Biochemist: The target is a GntR C-terminal domain-containing protein from unclassified Candidatus Rokubacteria, possibly just one domain of it: MLTNATYNLMETASVLSKGLYRYEIFKKDSQSCQRCQQIWDQMRQADEEQLALLVSHLREHLDQEQVAKRMAAA

The starting design is an 84-residue minibinder: SELEDILSALLGVMADDSAKLATELMKKVEKISEENDSEETIIDKTEALADKYYALLSPQDAFDLKVMVDLFVADYVLNNFENQ

Structure prediction before any mutation:
């Protein structure tokens, strides 16, 4: 069973991931608003950076959780 | 790739039976992503298929698989977005 800290990383990664594909839709909806398009581009770039951070640290947690799972099964 | 590494790590923390189902789903999702359909259609097909697998799993394993699917879709979108 994963710890709450690991689940929080996973939930946040899922939220950021879903947001990324919505920005393309939001840009298409904003064809008449260049300011809006710039906002969605900035949001996508920021979320992409945050997602990369979360994924890297999530892998470290998953490796630790796998060791704990193996020890419990013994 | 970094995507493949994190997906493998997620499979490693799942129960063996759940990991088998997750592997089957992810192979099908990869094939869907290779179809000549719009990005929206590919995402819709992926989510519809994944929902069927979530129903076969415990809530915890279904959540782990949902994270795998969400990460795959995000990687797909980022690669298509940057190539447009």
């Amino acid at each position: 069973m994963l710890t709450n800290a690991t689940y929080n990383l996973m939930e946040t990664a899922s939220v950021l991931s879903k947001g990324l594909y919505r920005y393309e839709i939001f840009k298409k909806d904003s064809q008449s608003c260049q300011r809006c398009q710039q906002i969605w581009d900035q949001m996508r770039q920021a979320d992409e950076e945050q997602l990369a951070l979360l994924v890297s640290h999530l892998r470290e947690h998953l490796d630790q959780e796998q060791v704990a799972k193996r020890m419990a099964a013994a | 790739s970094e995507l493949e590494d994190i997906l493998s790590a997620l499979l490693g923390v799942m129960a063996d039976d759940s990991a088998k189902l997750a592997t089957e789903l992810m192979k099908k999702v990869e094939k869907i992503s290779e179809e000549n359909d719009s990005e929206e259609t590919i995402i819709d097909k992926t989510e519809a298929l994944a929902d069927k697998y979530y129903a076969l799993l415990s809530p915890q394993d279904a959540f782990d698989l949902k994270v795998m699917v969400d990460l795959f879709v995000a990687d797909y979108v980022l690669n298509n977005f940057e190539n447009q």

Where does it sit?

Structural biologist: On a mostly helical surface. Binder helix 1 lies against target V55, L58, R59 and L62, helix 4 runs past target M10, S14, K18 and Y21, and helix 3 also reaches Y21. All the structures and binding effects here are predicted by computation rather than measured at the bench.

Biochemist: Call the best design so far the template. What does A9E do to it?

Structural biologist: That mutant scores below the template. In helix 1, the binder's alanine rests against target L62, whereas the glutamate version has no reliable predicted placement. A longer, charged side chain is probably a poor neighbour for that leucine.

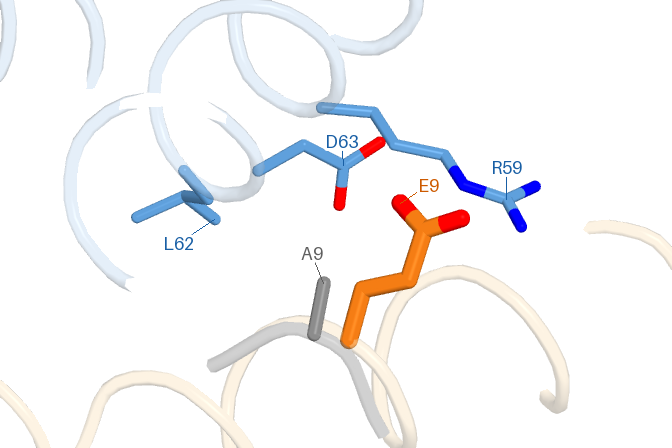
A9E is overlaid on the template's pose near target R59, L62 and D63, with the old side chain gray, the new one orange and target residues blue. Throughout, dashed lines are the polar contacts of just the one model drawn; a bond that most other predictions lack is treated as absent in the text.

Biochemist: How about L71Q, in helix 4?

Structural biologist: It also scores below. The binder's leucine only grazes target S17, L51 and V55, yet with glutamine the complex becomes uncertain. A polar amide may lack partners in this partly greasy spot.

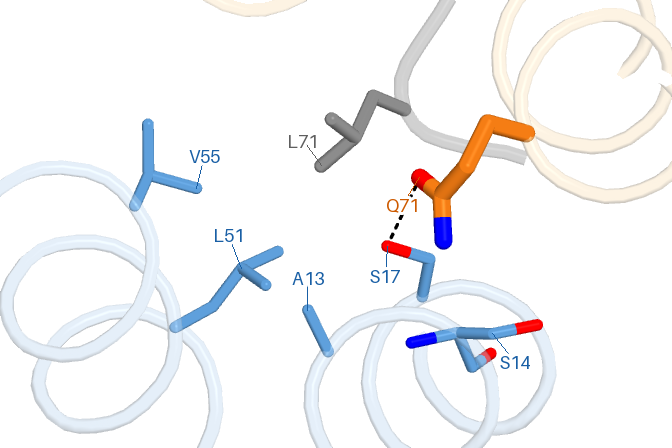
L71Q is shown with target A13, S14, S17, L51 and V55.

Biochemist: And L71S?

Structural biologist: Serine scores below the template too, again without a dependable pose. Two polar replacements of different sizes both lose ground, which suggests that leucine's hydrophobic bulk matters, either beside target L51 and V55 or within the binder's own fold.

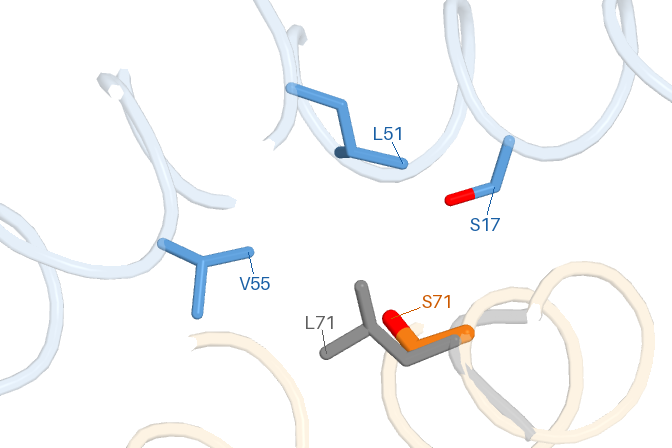
L71S is overlaid on the template's pose beside target S17, L51 and V55.

Biochemist: What happens with V73L?

Structural biologist: It scores far above the starting design and becomes the template. Both side chains reach from helix 4 to target Y21, but the longer leucine may cover the ring better. Elsewhere, binder E40 now meets target I25, binder L71 settles against target L51, and binder D70 trades packing against target S14 for Y21. The gain may therefore reflect a better fit across the site.

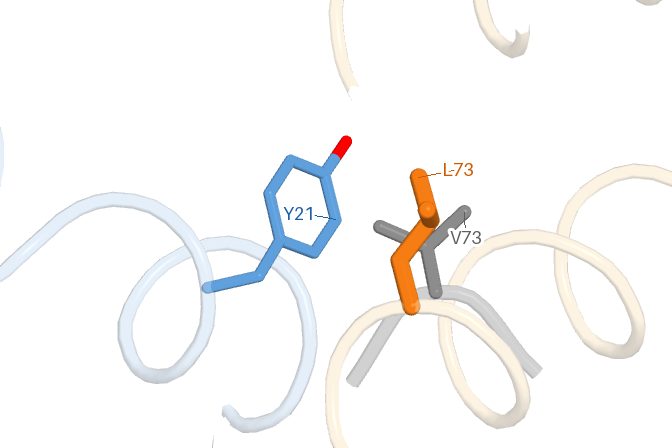
V73L is shown beside target Y21.

Biochemist: What about Q60L?

Structural biologist: It scores level with the template, so glutamine stays. This helix 4 residue only brushes target M1 and L2. Leucine makes fuller contact with M1, while binder L10 loses touch with target M10, and the two changes may offset each other.

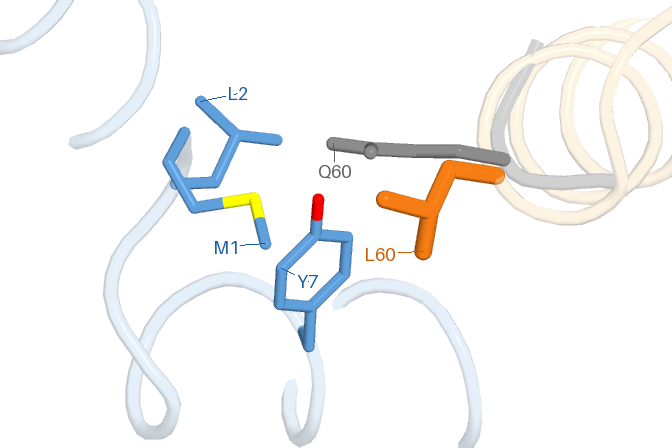
Q60L appears with target M1, L2 and Y7.

Biochemist: K66E reverses a charge. How does it fare?

Structural biologist: About the same, and it is not kept. The helix 4 lysine hydrogen-bonds to target S14 but sits near the positive target K18. Glutamate gives up that bond and forms a salt bridge with K18, apparently an even trade.

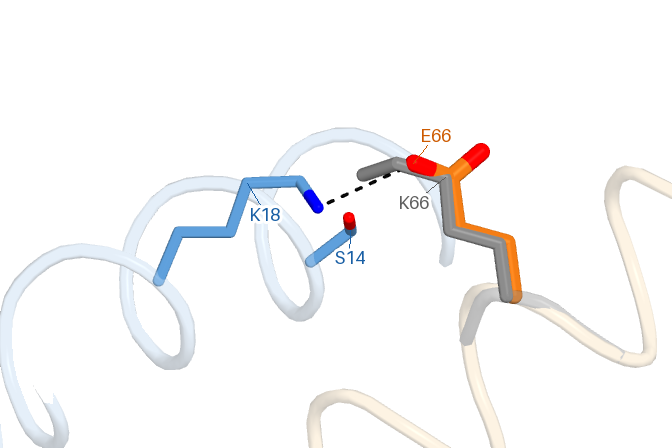
K66E is shown with target S14 and K18.

Biochemist: And A74S?

Structural biologist: This mutant scores far below the template. The alanine's methyl group, on helix 4, nestles against target S17 and L20, and with serine the binder cannot be placed confidently. The likely cost is burying a hydroxyl where it cannot replace its hydrogen bonds to water. Serine is also less favorable in a helix.

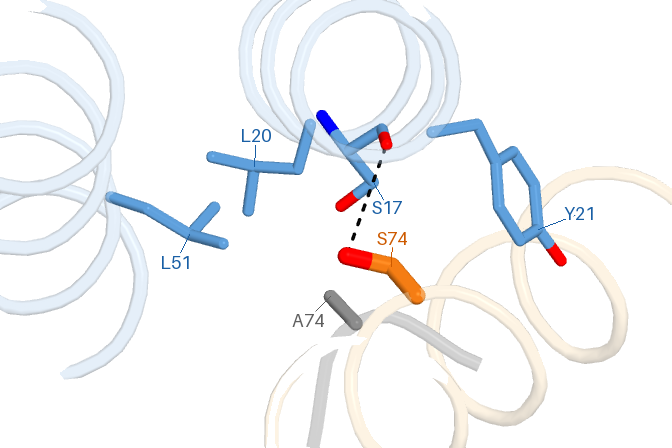
A74S appears among target S17, L20, Y21 and L51.

Biochemist: What does D5E do in helix 1?

Structural biologist: It scores on a par with the template, which stays. Either acid lies against target R59 and forms a salt bridge with it. Binder E47 gains packing against target Y21, to no evident benefit.

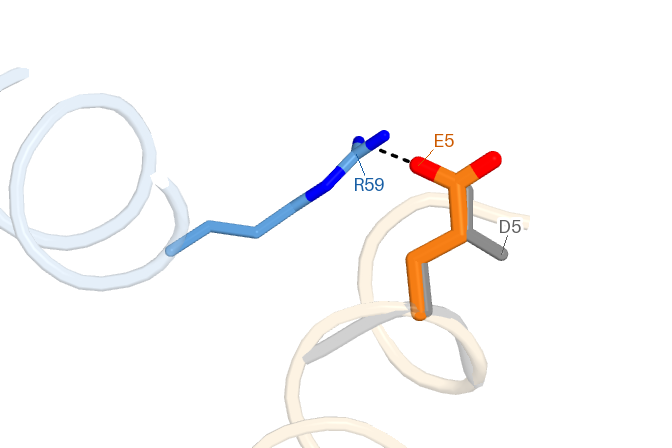
D5E is shown beside target R59.

Biochemist: How does D70K compare?

Structural biologist: It scores far below. The aspartate on helix 4 hydrogen-bonds to target S14 and Y21, leans on that tyrosine, and pairs with target K18. The lysine mutant gives no trustworthy structure, but it presumably disrupts this network and brings two positive charges together.

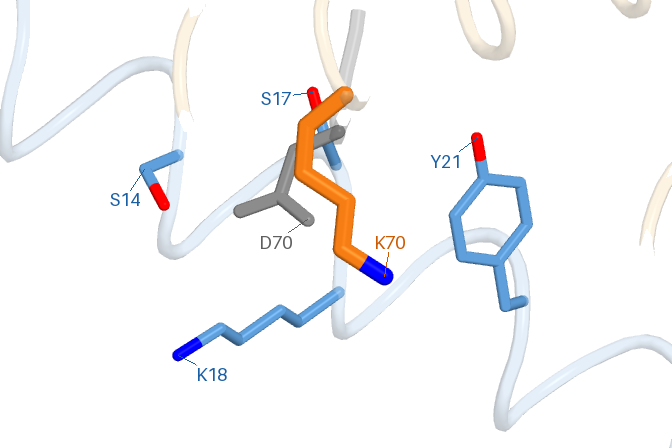
D70K appears with target S14, S17, K18 and Y21.

Biochemist: And F63Y?

Structural biologist: The two score about alike, so phenylalanine remains. Its ring, on helix 4, lies against target Y7, M10 and E11. Tyrosine keeps the first two contacts and hydrogen-bonds to E11's side chain and backbone, while binder E2 picks up target S56. However, binder I6 loses target L58, binder V13 loses target L62, and the backbone of binder M14 loses its bond to target K69. Those losses may cancel the gains.

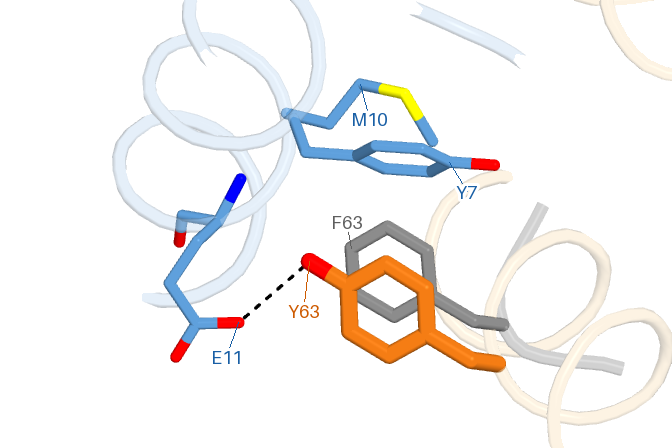
F63Y is shown with target Y7, M10 and E11.

Biochemist: What about D70W?

Structural biologist: Tryptophan scores far below the template, and the arrangement of the complex is left in doubt. Its bulky, neutral ring cannot reproduce the aspartate's salt bridge to target K18. Taken with the lysine result, this points to a need for a compact, negative hydrogen-bond acceptor, since repulsion alone cannot explain both.

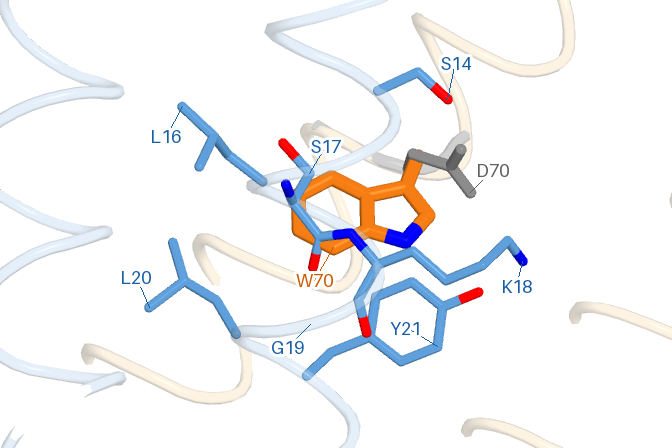
D70W is overlaid on the template's pose among target S14, L16, S17, K18, G19, L20 and Y21.

Biochemist: How does D64T turn out?

Structural biologist: It scores above the template and takes its place, carrying V73L along. Both aspartate and threonine touch target M10 from helix 4, but threonine is uncharged and has a methyl group, which plausibly suits methionine better. Binder Q60 also gains contact with target L2, while binder K66 loses its hydrogen bond to target S14.

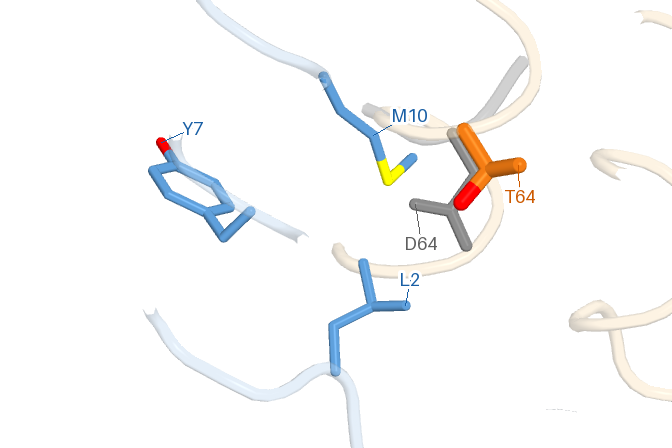
D64T appears with target L2, Y7 and M10.

Biochemist: And D5E on this template?

Structural biologist: Again it scores level and is not carried forward. The contact and salt bridge with target R59 persist, although binder D70 loses its hydrogen bond to target Y21. The flexible arginine seems to accommodate either length of acid.

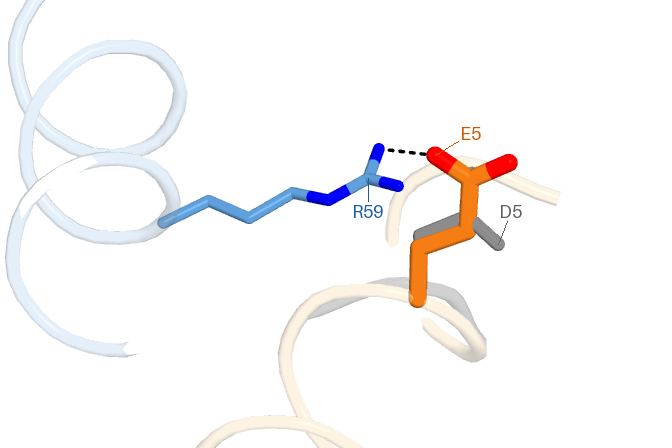
D5E is drawn next to target R59.

Biochemist: What does I43A do?

Structural biologist: That replacement scores below the template. Isoleucine reaches from helix 3 to target Y21, and alanine still touches it, so the contacts alone do not explain the drop. A lone methyl group probably covers less of the ring.

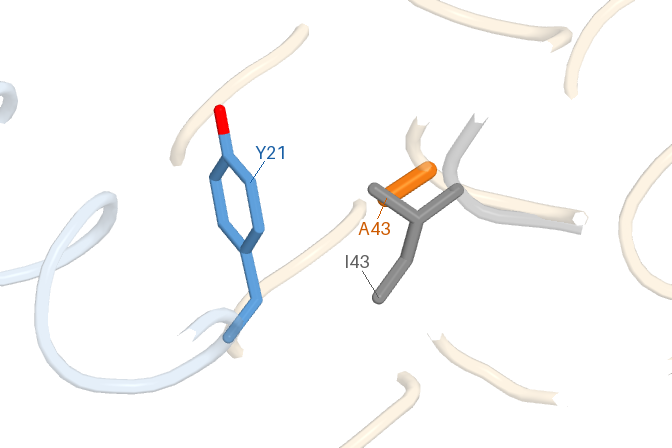
I43A is shown beside target Y21.

Biochemist: How about G12S?

Structural biologist: It scores much like the template, and glycine stays. This helix 1 position lies at the fringe of target Q66 and K69. Serine makes closer contact with Q66, which seems to add little.

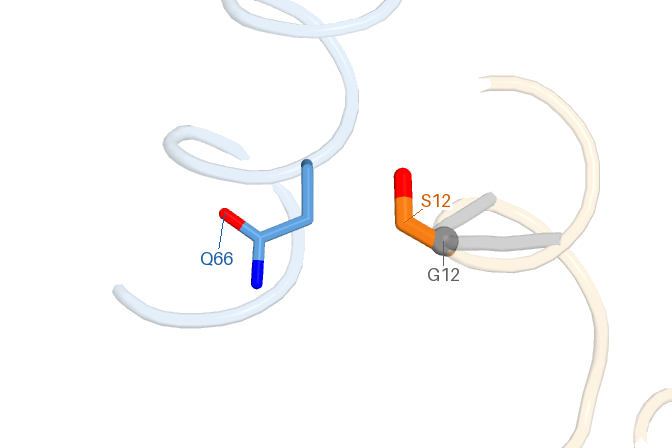
G12S appears next to target Q66.

Biochemist: And L10M?

Structural biologist: Roughly a tie, leaving the template unchanged. The leucine in binder helix 1 touches target M10 and L62. Methionine keeps only L62, but binder I6 now reaches that residue too, perhaps compensating.

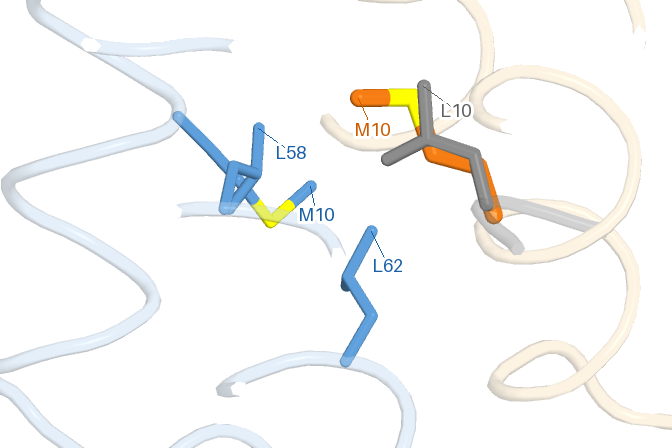
Binder L10M is shown with target M10, L58 and L62.

Biochemist: Which design comes out best overall?

Structural biologist: The one carrying V73L and D64T. It scores far above the start, and its interface is predicted with confidence. Its sequence is: SELEDILSALLGVMADDSAKLATELMKKVEKISEENDSEETIIDKTEALADKYYALLSPQDAFTLKVMVDLFLADYVLNNFENQ

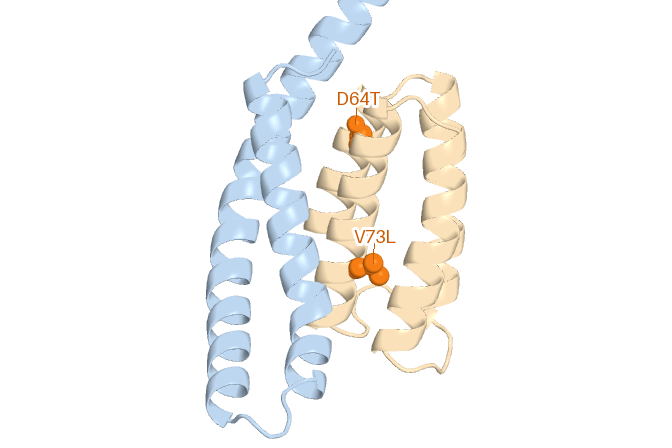
The whole final complex shows the target in pale blue and the binder in pale orange, with the D64T and V73L side chains as orange spheres.

Biochemist: So what does this target want from a binder?

Structural biologist: The predictions favor a largely hydrophobic helix 4 surrounding one acidic anchor, binder D70, which engages target S14, K18 and Y21. They favor substantial aliphatic side chains around target Y21, with leucine over valine at binder position 73 and isoleucine over alanine at 43. They also prefer the binder's small A74 against target S17 and L20, its L71 beside target L51, and threonine over aspartate at its position 64, facing target M10.

Helix 1 supplies nonpolar contacts around target L62 and an acid, of either length, for target R59. Binder position 63 accepts phenylalanine or tyrosine, and positions 10, 12, 60 and 66 tolerate the replacements tried. For predicted binding, avoid glutamate at binder position 9, polar side chains at 71 or 74, and a positive or bulky residue at 70.